The target, a CHRD domain-containing protein from Variovorax: MPDPARPTLRRRIALFGAALAALAAAGCSRVPRFGMSAPPTEPPSKEPPTWFVADCWLGTEDVVPPHKGKAGGSAAGTLTLATGVFEWRVNAARLSGPATVVGFYGPAATGSNGPLAIQLPLPSEGEPRNDGTGAGYERTGTNRLTPAQMADLMAGLWYVSVSTQAWPGGEVRGQLKRSTWGVHGG

The starting design, a 64-residue minibinder: MKIEEISESKAERFFRLLNGVFRGFFYVFGDKFRLYFALDGKYYRVTADTEEEIEAFKERQAAA

The site lay mainly across the target's strands. The binder's second strand made backbone hydrogen bonds to target Ser74, Arg89 and Asn91. Two target tryptophans gathered side chains around them: Trp57 met binder Phe26, Val28, Phe33 and part of the third helix, while Trp181 met binder Arg23, Leu35, Phe37, Lys58 and Gln61. All structures and binding outcomes described here were inferred by computation rather than measured.

Each candidate carried one or two swaps and was compared with the parent, the best design up to that point.

## Candidate 1: R60D

R60D, in the third helix, left the ranking essentially unchanged and was not kept. Binder Arg60 had no steady partner, whereas the aspartate lay against target Arg11, outside the main site. Although the charges were complementary, the new contact brought no predicted benefit.

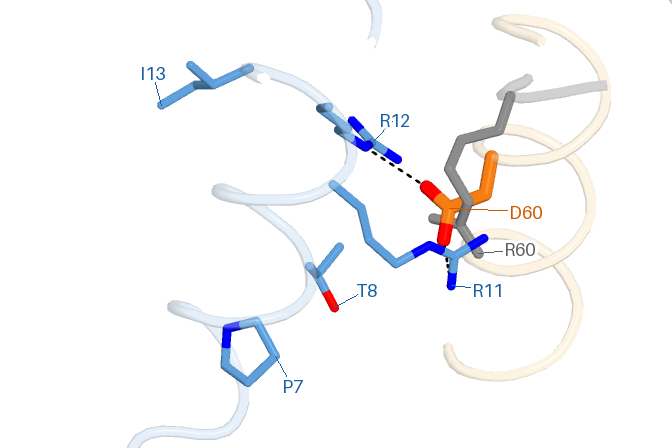
R60D near target Arg11 and Arg12, with the old side chain in gray, the new one in orange and target residues in blue. Throughout, dashed lines are the polar contacts of just the one model drawn; only those that persist from model to model count as bonds in the text.

## Candidate 2: F25R

The calculation strongly disfavored F25R, in the second strand. Binder Phe25 had rested against target Arg89, a reasonable pairing of an aromatic ring with a cation. The candidate could not be placed reliably on the target, so repulsion between the two arginines was only a plausible explanation.

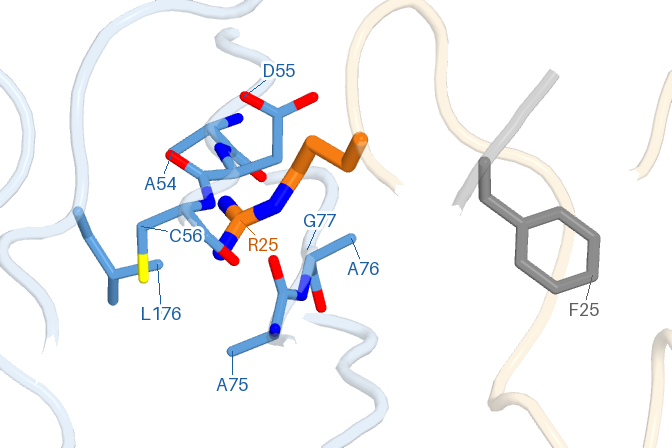
F25R overlaid on the parent's pose, with target Asp55, Ala76 and their neighbors.

## Candidate 3: D31W

D31W, in the loop after the second strand, gave a poorer predicted binder. Like the aspartate, the tryptophan touched target Arg94, and it added packing against target Lys70 and a hydrogen bond to Asp131 as the binder shifted. Losing a negative charge near two basic residues may have outweighed these additions.

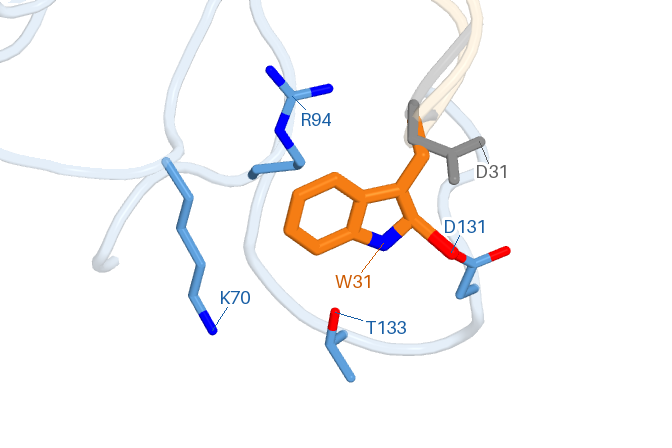
D31W among target Lys70, Arg94, Asp131 and Thr133.

## Candidate 4: R16N

R16N, in the second helix, ranked better, and this candidate became the parent. Neither side chain held a steady target contact in this comparison. The binder did shift, letting its Leu18 make a backbone hydrogen bond to target Thr78 and lean on Trp88, so the benefit may have been indirect.

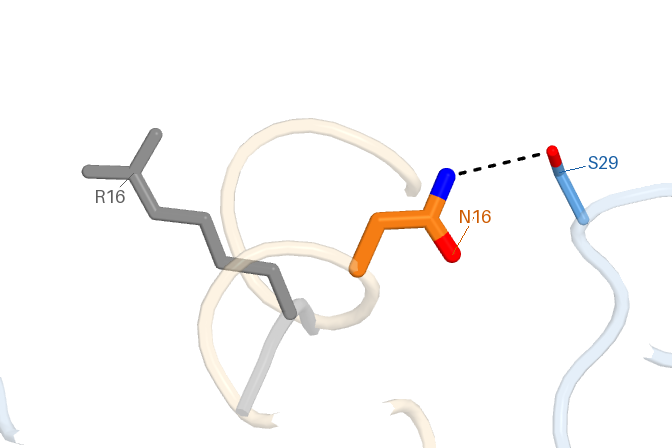
R16N near target Ser29, with the old binder overlaid on the new pose.

## Candidate 5: K2I/F26T

K2I/F26T was favored by the calculation, and both swaps were carried forward. Position 2, in the first strand, had no lasting target contact before or after. In the second strand, Phe26 had covered target Asp55 and Trp57. The smaller threonine still reached Trp57 and added a side-chain hydrogen bond to target Ser74 and a backbone one to Arg89, while binder Lys58 formed a salt bridge with Asp55. These polar contacts may have outweighed losses at binder Phe14 and Val21, but neither swap was tested alone.

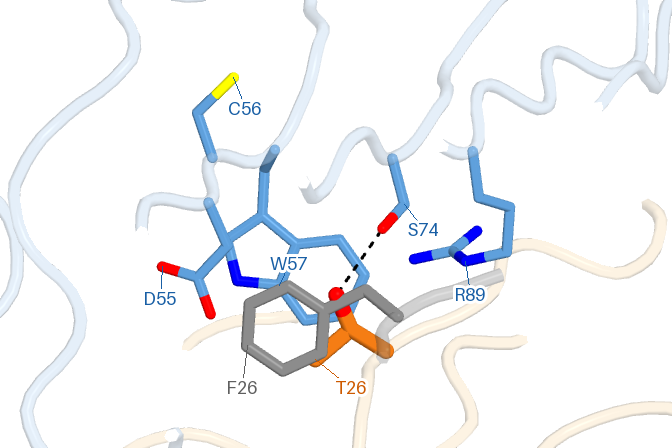
F26T with target Asp55, Trp57, Ser74 and Arg89.

## Candidate 6: A64L

A64L was expected neither to help nor to hurt, and the parent stayed. The binder's last residue did not engage the target as either alanine or leucine. Elsewhere, binder Val21 regained a backbone hydrogen bond with target Val183, while binder Leu18 left target Trp88.

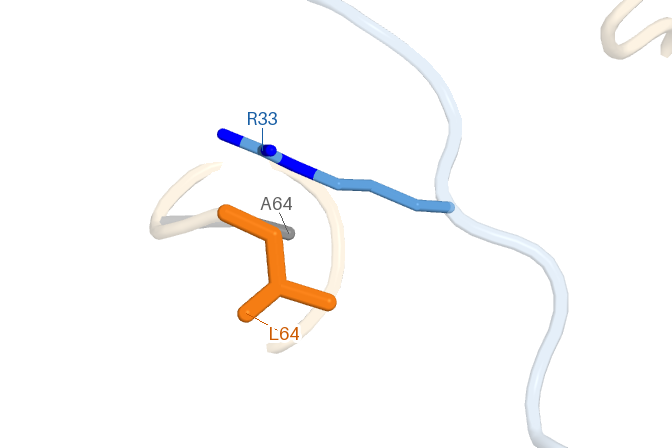
A64L near target Arg33, with the old binder overlaid on the new pose.

## Candidate 7: Y27H

Y27H, in the second strand, ranked level with the parent and was not adopted. The tyrosine had packed against target Asn91, Arg129 and Glu138 and hydrogen-bonded to Glu138. Histidine preserved that bond and the Asn91 packing, which apparently sufficed. The salt bridge from binder Lys58 to target Asp55 disappeared without evident cost.

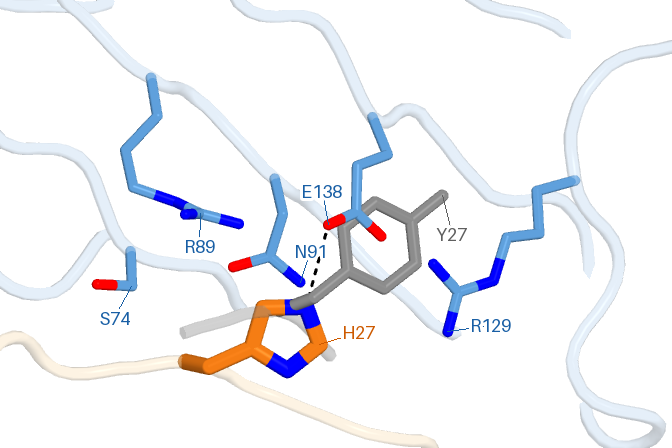
Y27H with target Asn91, Arg129 and Glu138.

## Candidate 8: Y27R/D31K

The Y27R/D31K candidate was expected to be a much weaker binder. It replaced both the ring bonded to target Glu138 and a loop aspartate lying near target Arg94 and Asp131. Lysine might have suited Asp131 while repelling Arg94, but no dependable pose emerged, and the two swaps' effects could not be separated here.

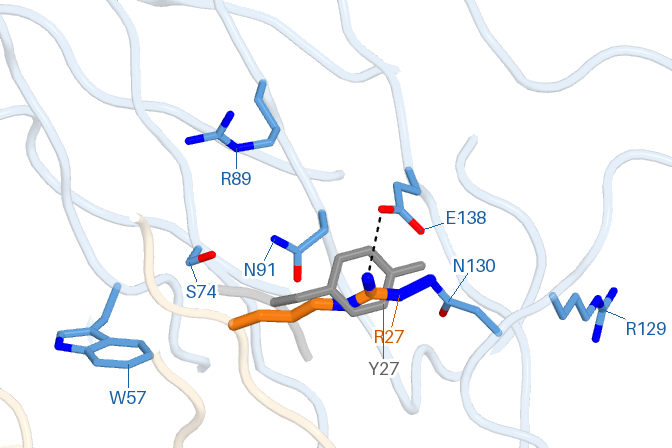
Y27R from the paired swap, with target Asn91, Arg129, Asn130 and Glu138.

## Candidate 9: E55W

E55W, in the third helix, ranked far worse. Binder Glu55 had hydrogen-bonded to target Trp57, whereas the new tryptophan only grazed it. A carboxylate can accept a hydrogen bond from an indole NH, and the bulky ring probably gave up that match without finding useful packing.

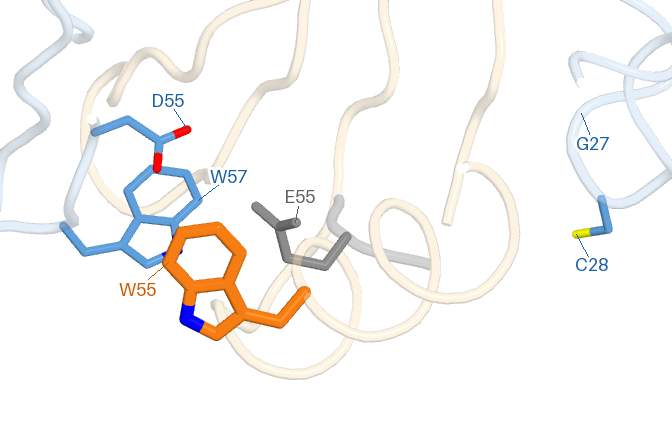
E55W beside target Asp55 and Trp57.

## Candidate 10: Y27R

On its own, Y27R was strongly disfavored by the calculation. Again no reliable pose was found, so this swap was damaging even without D31K. Since histidine had been tolerated, the spot beside target Asn91 and Glu138 seemed to suit a hydrogen-bonding ring better than a long cation, perhaps because target Arg89 and Arg129 lay nearby.

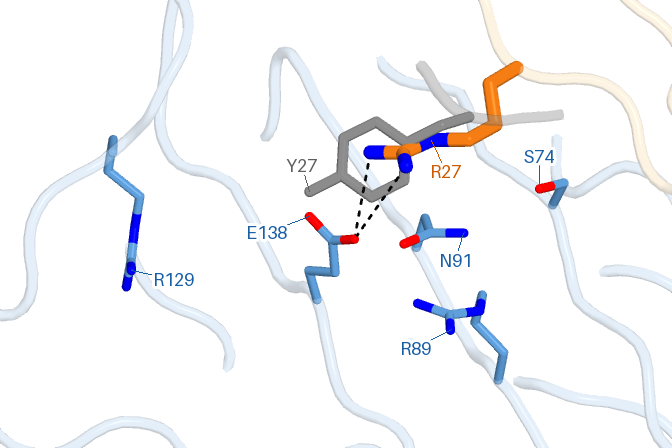
Y27R with target Arg89, Asn91, Arg129 and Glu138.

## Candidate 11: E51K

E51K, in the third helix, produced a better predicted binder, which became the parent. In the starting design, binder Glu51 had sat near the like charge of target Glu61. Lysine kept the packing against target Trp57 and formed a salt bridge with Glu61, most likely turning a repulsion into an attraction.

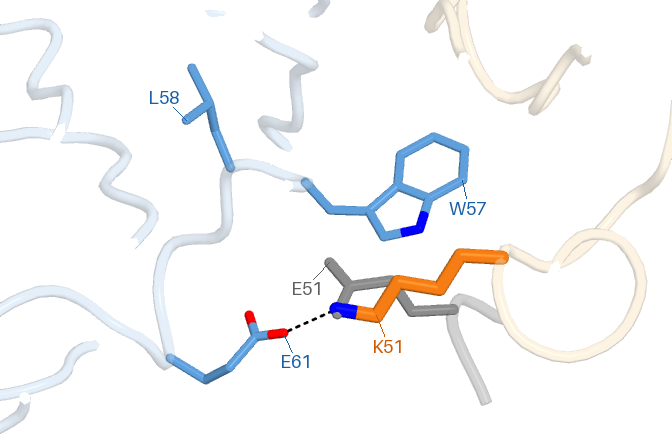
E51K with target Trp57, Leu58 and Glu61.

## Candidate 12: V28G

V28G, in the second strand, was expected to hurt severely. The valine had fitted against target Trp57, Gly72 and Gly73, while glycine offered only backbone hydrogen bonds to target Ser74 and Asn91. Binder Thr26 also lost its side-chain bond to Ser74. The missing nonpolar bulk and a more flexible strand could both have contributed.

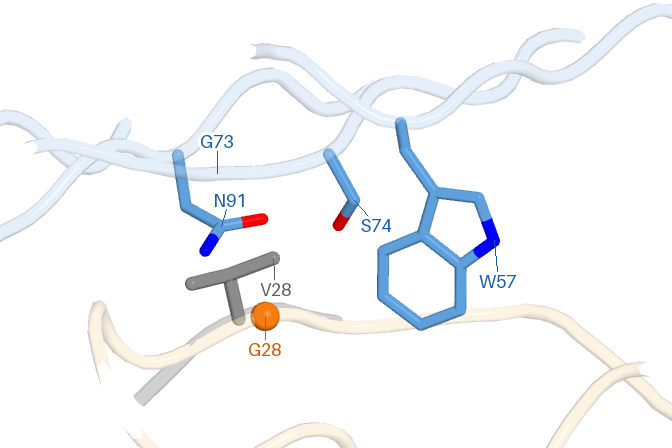
V28G with target Trp57, Gly73, Ser74 and Asn91, the old binder overlaid on the new pose.

## Candidate 13: F29Y

The calculation was indifferent to F29Y, in the second strand, and the swap was set aside. Phenylalanine had touched target Asn130, and tyrosine extended the contact to Asp131. Its hydroxyl made no hydrogen bond to that loop, which may explain why the extra reach mattered little.

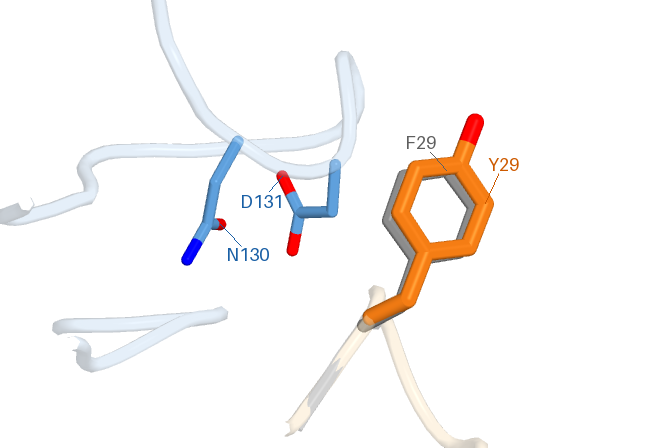
F29Y beside target Asn130 and Asp131, with the old binder overlaid on the new pose.

## Candidate 14: F25E

With F25E, the design was expected to be a stronger binder, and it became the parent. The ring's packing against target Arg89 gave way to a salt bridge, although binder Tyr27 lost its own contact with that arginine. Together with F25R, this suggested that charge governed the position: an acid ranked above a neutral ring, and a base far below it.

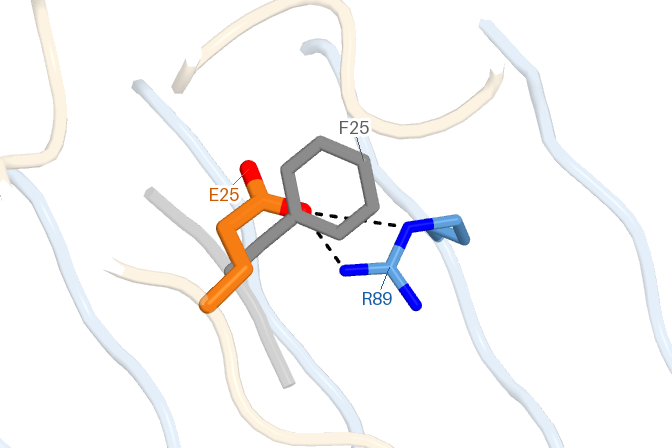
F25E beside target Arg89.

## Candidate 15: R23Y/T26S

R23Y/T26S ranked worse than the parent. Binder Arg23, in the loop before the second strand, had held target Trp181 through packing and a backbone hydrogen bond, and tyrosine moved both contacts to target Gly182. Binder Ser26 still touched target Trp57 but lacked threonine's side-chain bond to Ser74. Either change could have been responsible.

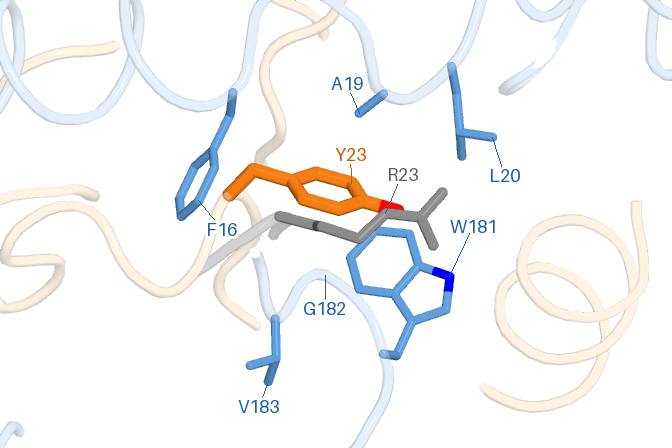
R23Y with target Trp181, Gly182 and Val183, the old binder overlaid on the new pose.

## Candidate 16: L18P

L18P, in the second helix, was disfavored by the calculation. The leucine had no steady target contact in this parent, and neither did the proline, so direct contacts did not explain the result. Proline may have distorted the helix, consistent with nearby binder Val21 moving off target Thr78.

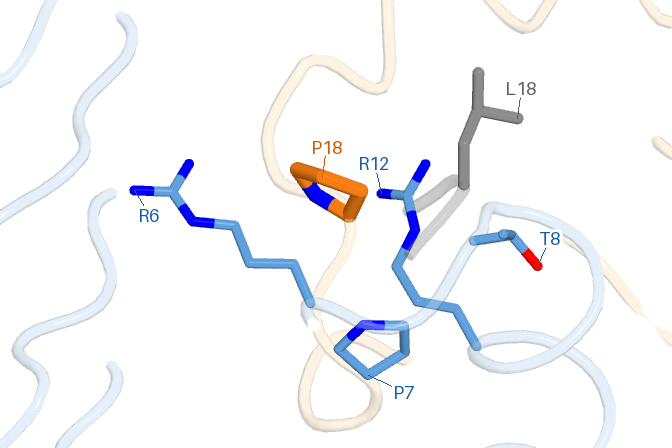
L18P near target Arg6, Pro7, Thr8 and Arg12, with the old binder overlaid on the new pose.

## Candidate 17: R23L

R23L made a far poorer predicted binder. Leucine lay against target Gly182, abandoning arginine's packing and backbone bond with target Trp181, and binder Val21 lost its backbone bond to target Val183. As in the candidate carrying R23Y, the pairing between the two loops was disturbed, suggesting that arginine helped keep them aligned.

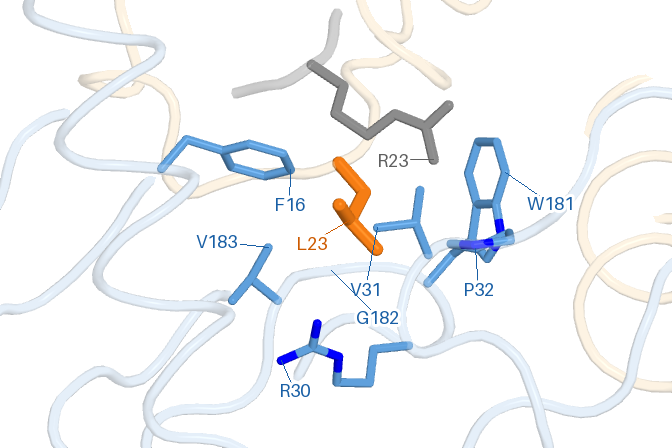
R23L with target Trp181, Gly182 and Val183.

## Candidate 18: K58F

K58F, in the third helix, ranked far below the parent. The lysine had lain against target Trp181 and made a hydrogen bond involving the backbone. A rigid, nonpolar ring probably could not fill the same role, though the modelled complex was too uncertain to show why.

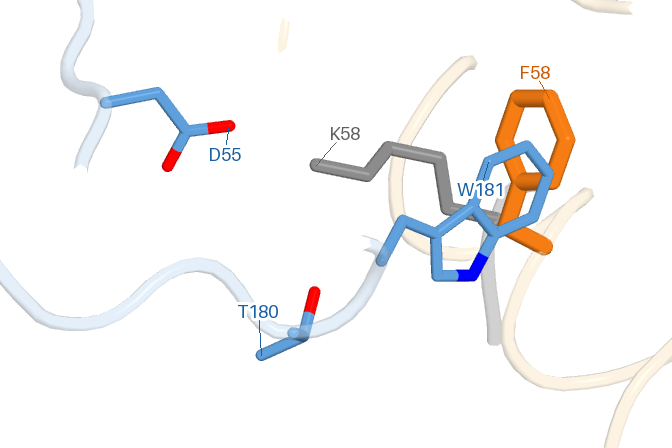
K58F overlaid on the parent's pose, with target Asp55, Thr180 and Trp181.

## The resulting design

The best design overall was candidate 14, which carried K2I/R16N/F25E/F26T/E51K. It ranked far better than the start, and its interface was predicted with confidence.

Its sequence: MIIEEISESKAERFFNLLNGVFRGETYVFGDKFRLYFALDGKYYRVTADTKEEIEAFKERQAAA

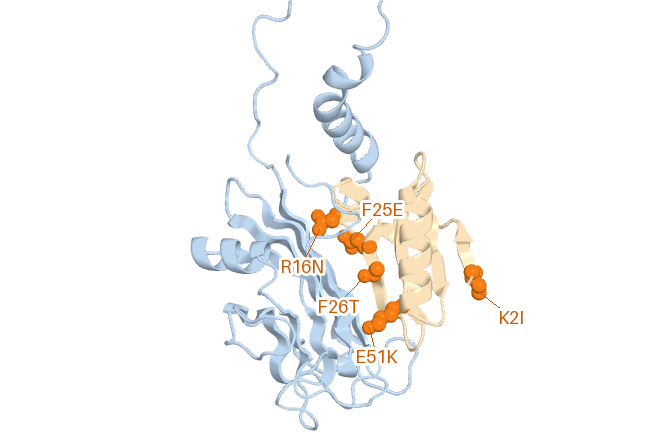
The final complex, with the target in pale blue, the binder in pale orange and side chains that differ from the start as orange spheres.

## What the target wanted

The predictions favored a binder whose second strand hydrogen-bonded along target Ser74 and Asn91, with side chains matched to their neighbors. That meant an acid at binder position 25 for target Arg89, a hydrogen-bonding ring such as tyrosine or histidine at 27 for target Glu138, and valine's compact nonpolar bulk at 28 against target Trp57. Threonine fitted at 26, though it was favored only in company with K2I.

The two target tryptophans appeared to anchor the rest. Around Trp57, the calculation preferred binder Glu55 as a hydrogen-bond acceptor and binder Lys51, which also reached target Glu61. Around Trp181, it preferred the long, basic side chains of binder Arg23 and Lys58, alongside the untested packing of binder Leu35 and Phe37. Asparagine was favored at binder position 16 and hydrogen-bonded to target Thr78 in the final model, although that bond was not evident when the swap was made.

The predictions argued against arginine at binder positions 25 or 27, glycine at 28, proline at 18, and large hydrophobic replacements for the charged residues at 23, 31, 55 and 58. Extra contacts at the margins earned little, and the most readily explained gains came from placing an opposite charge beside a charged target residue within the site.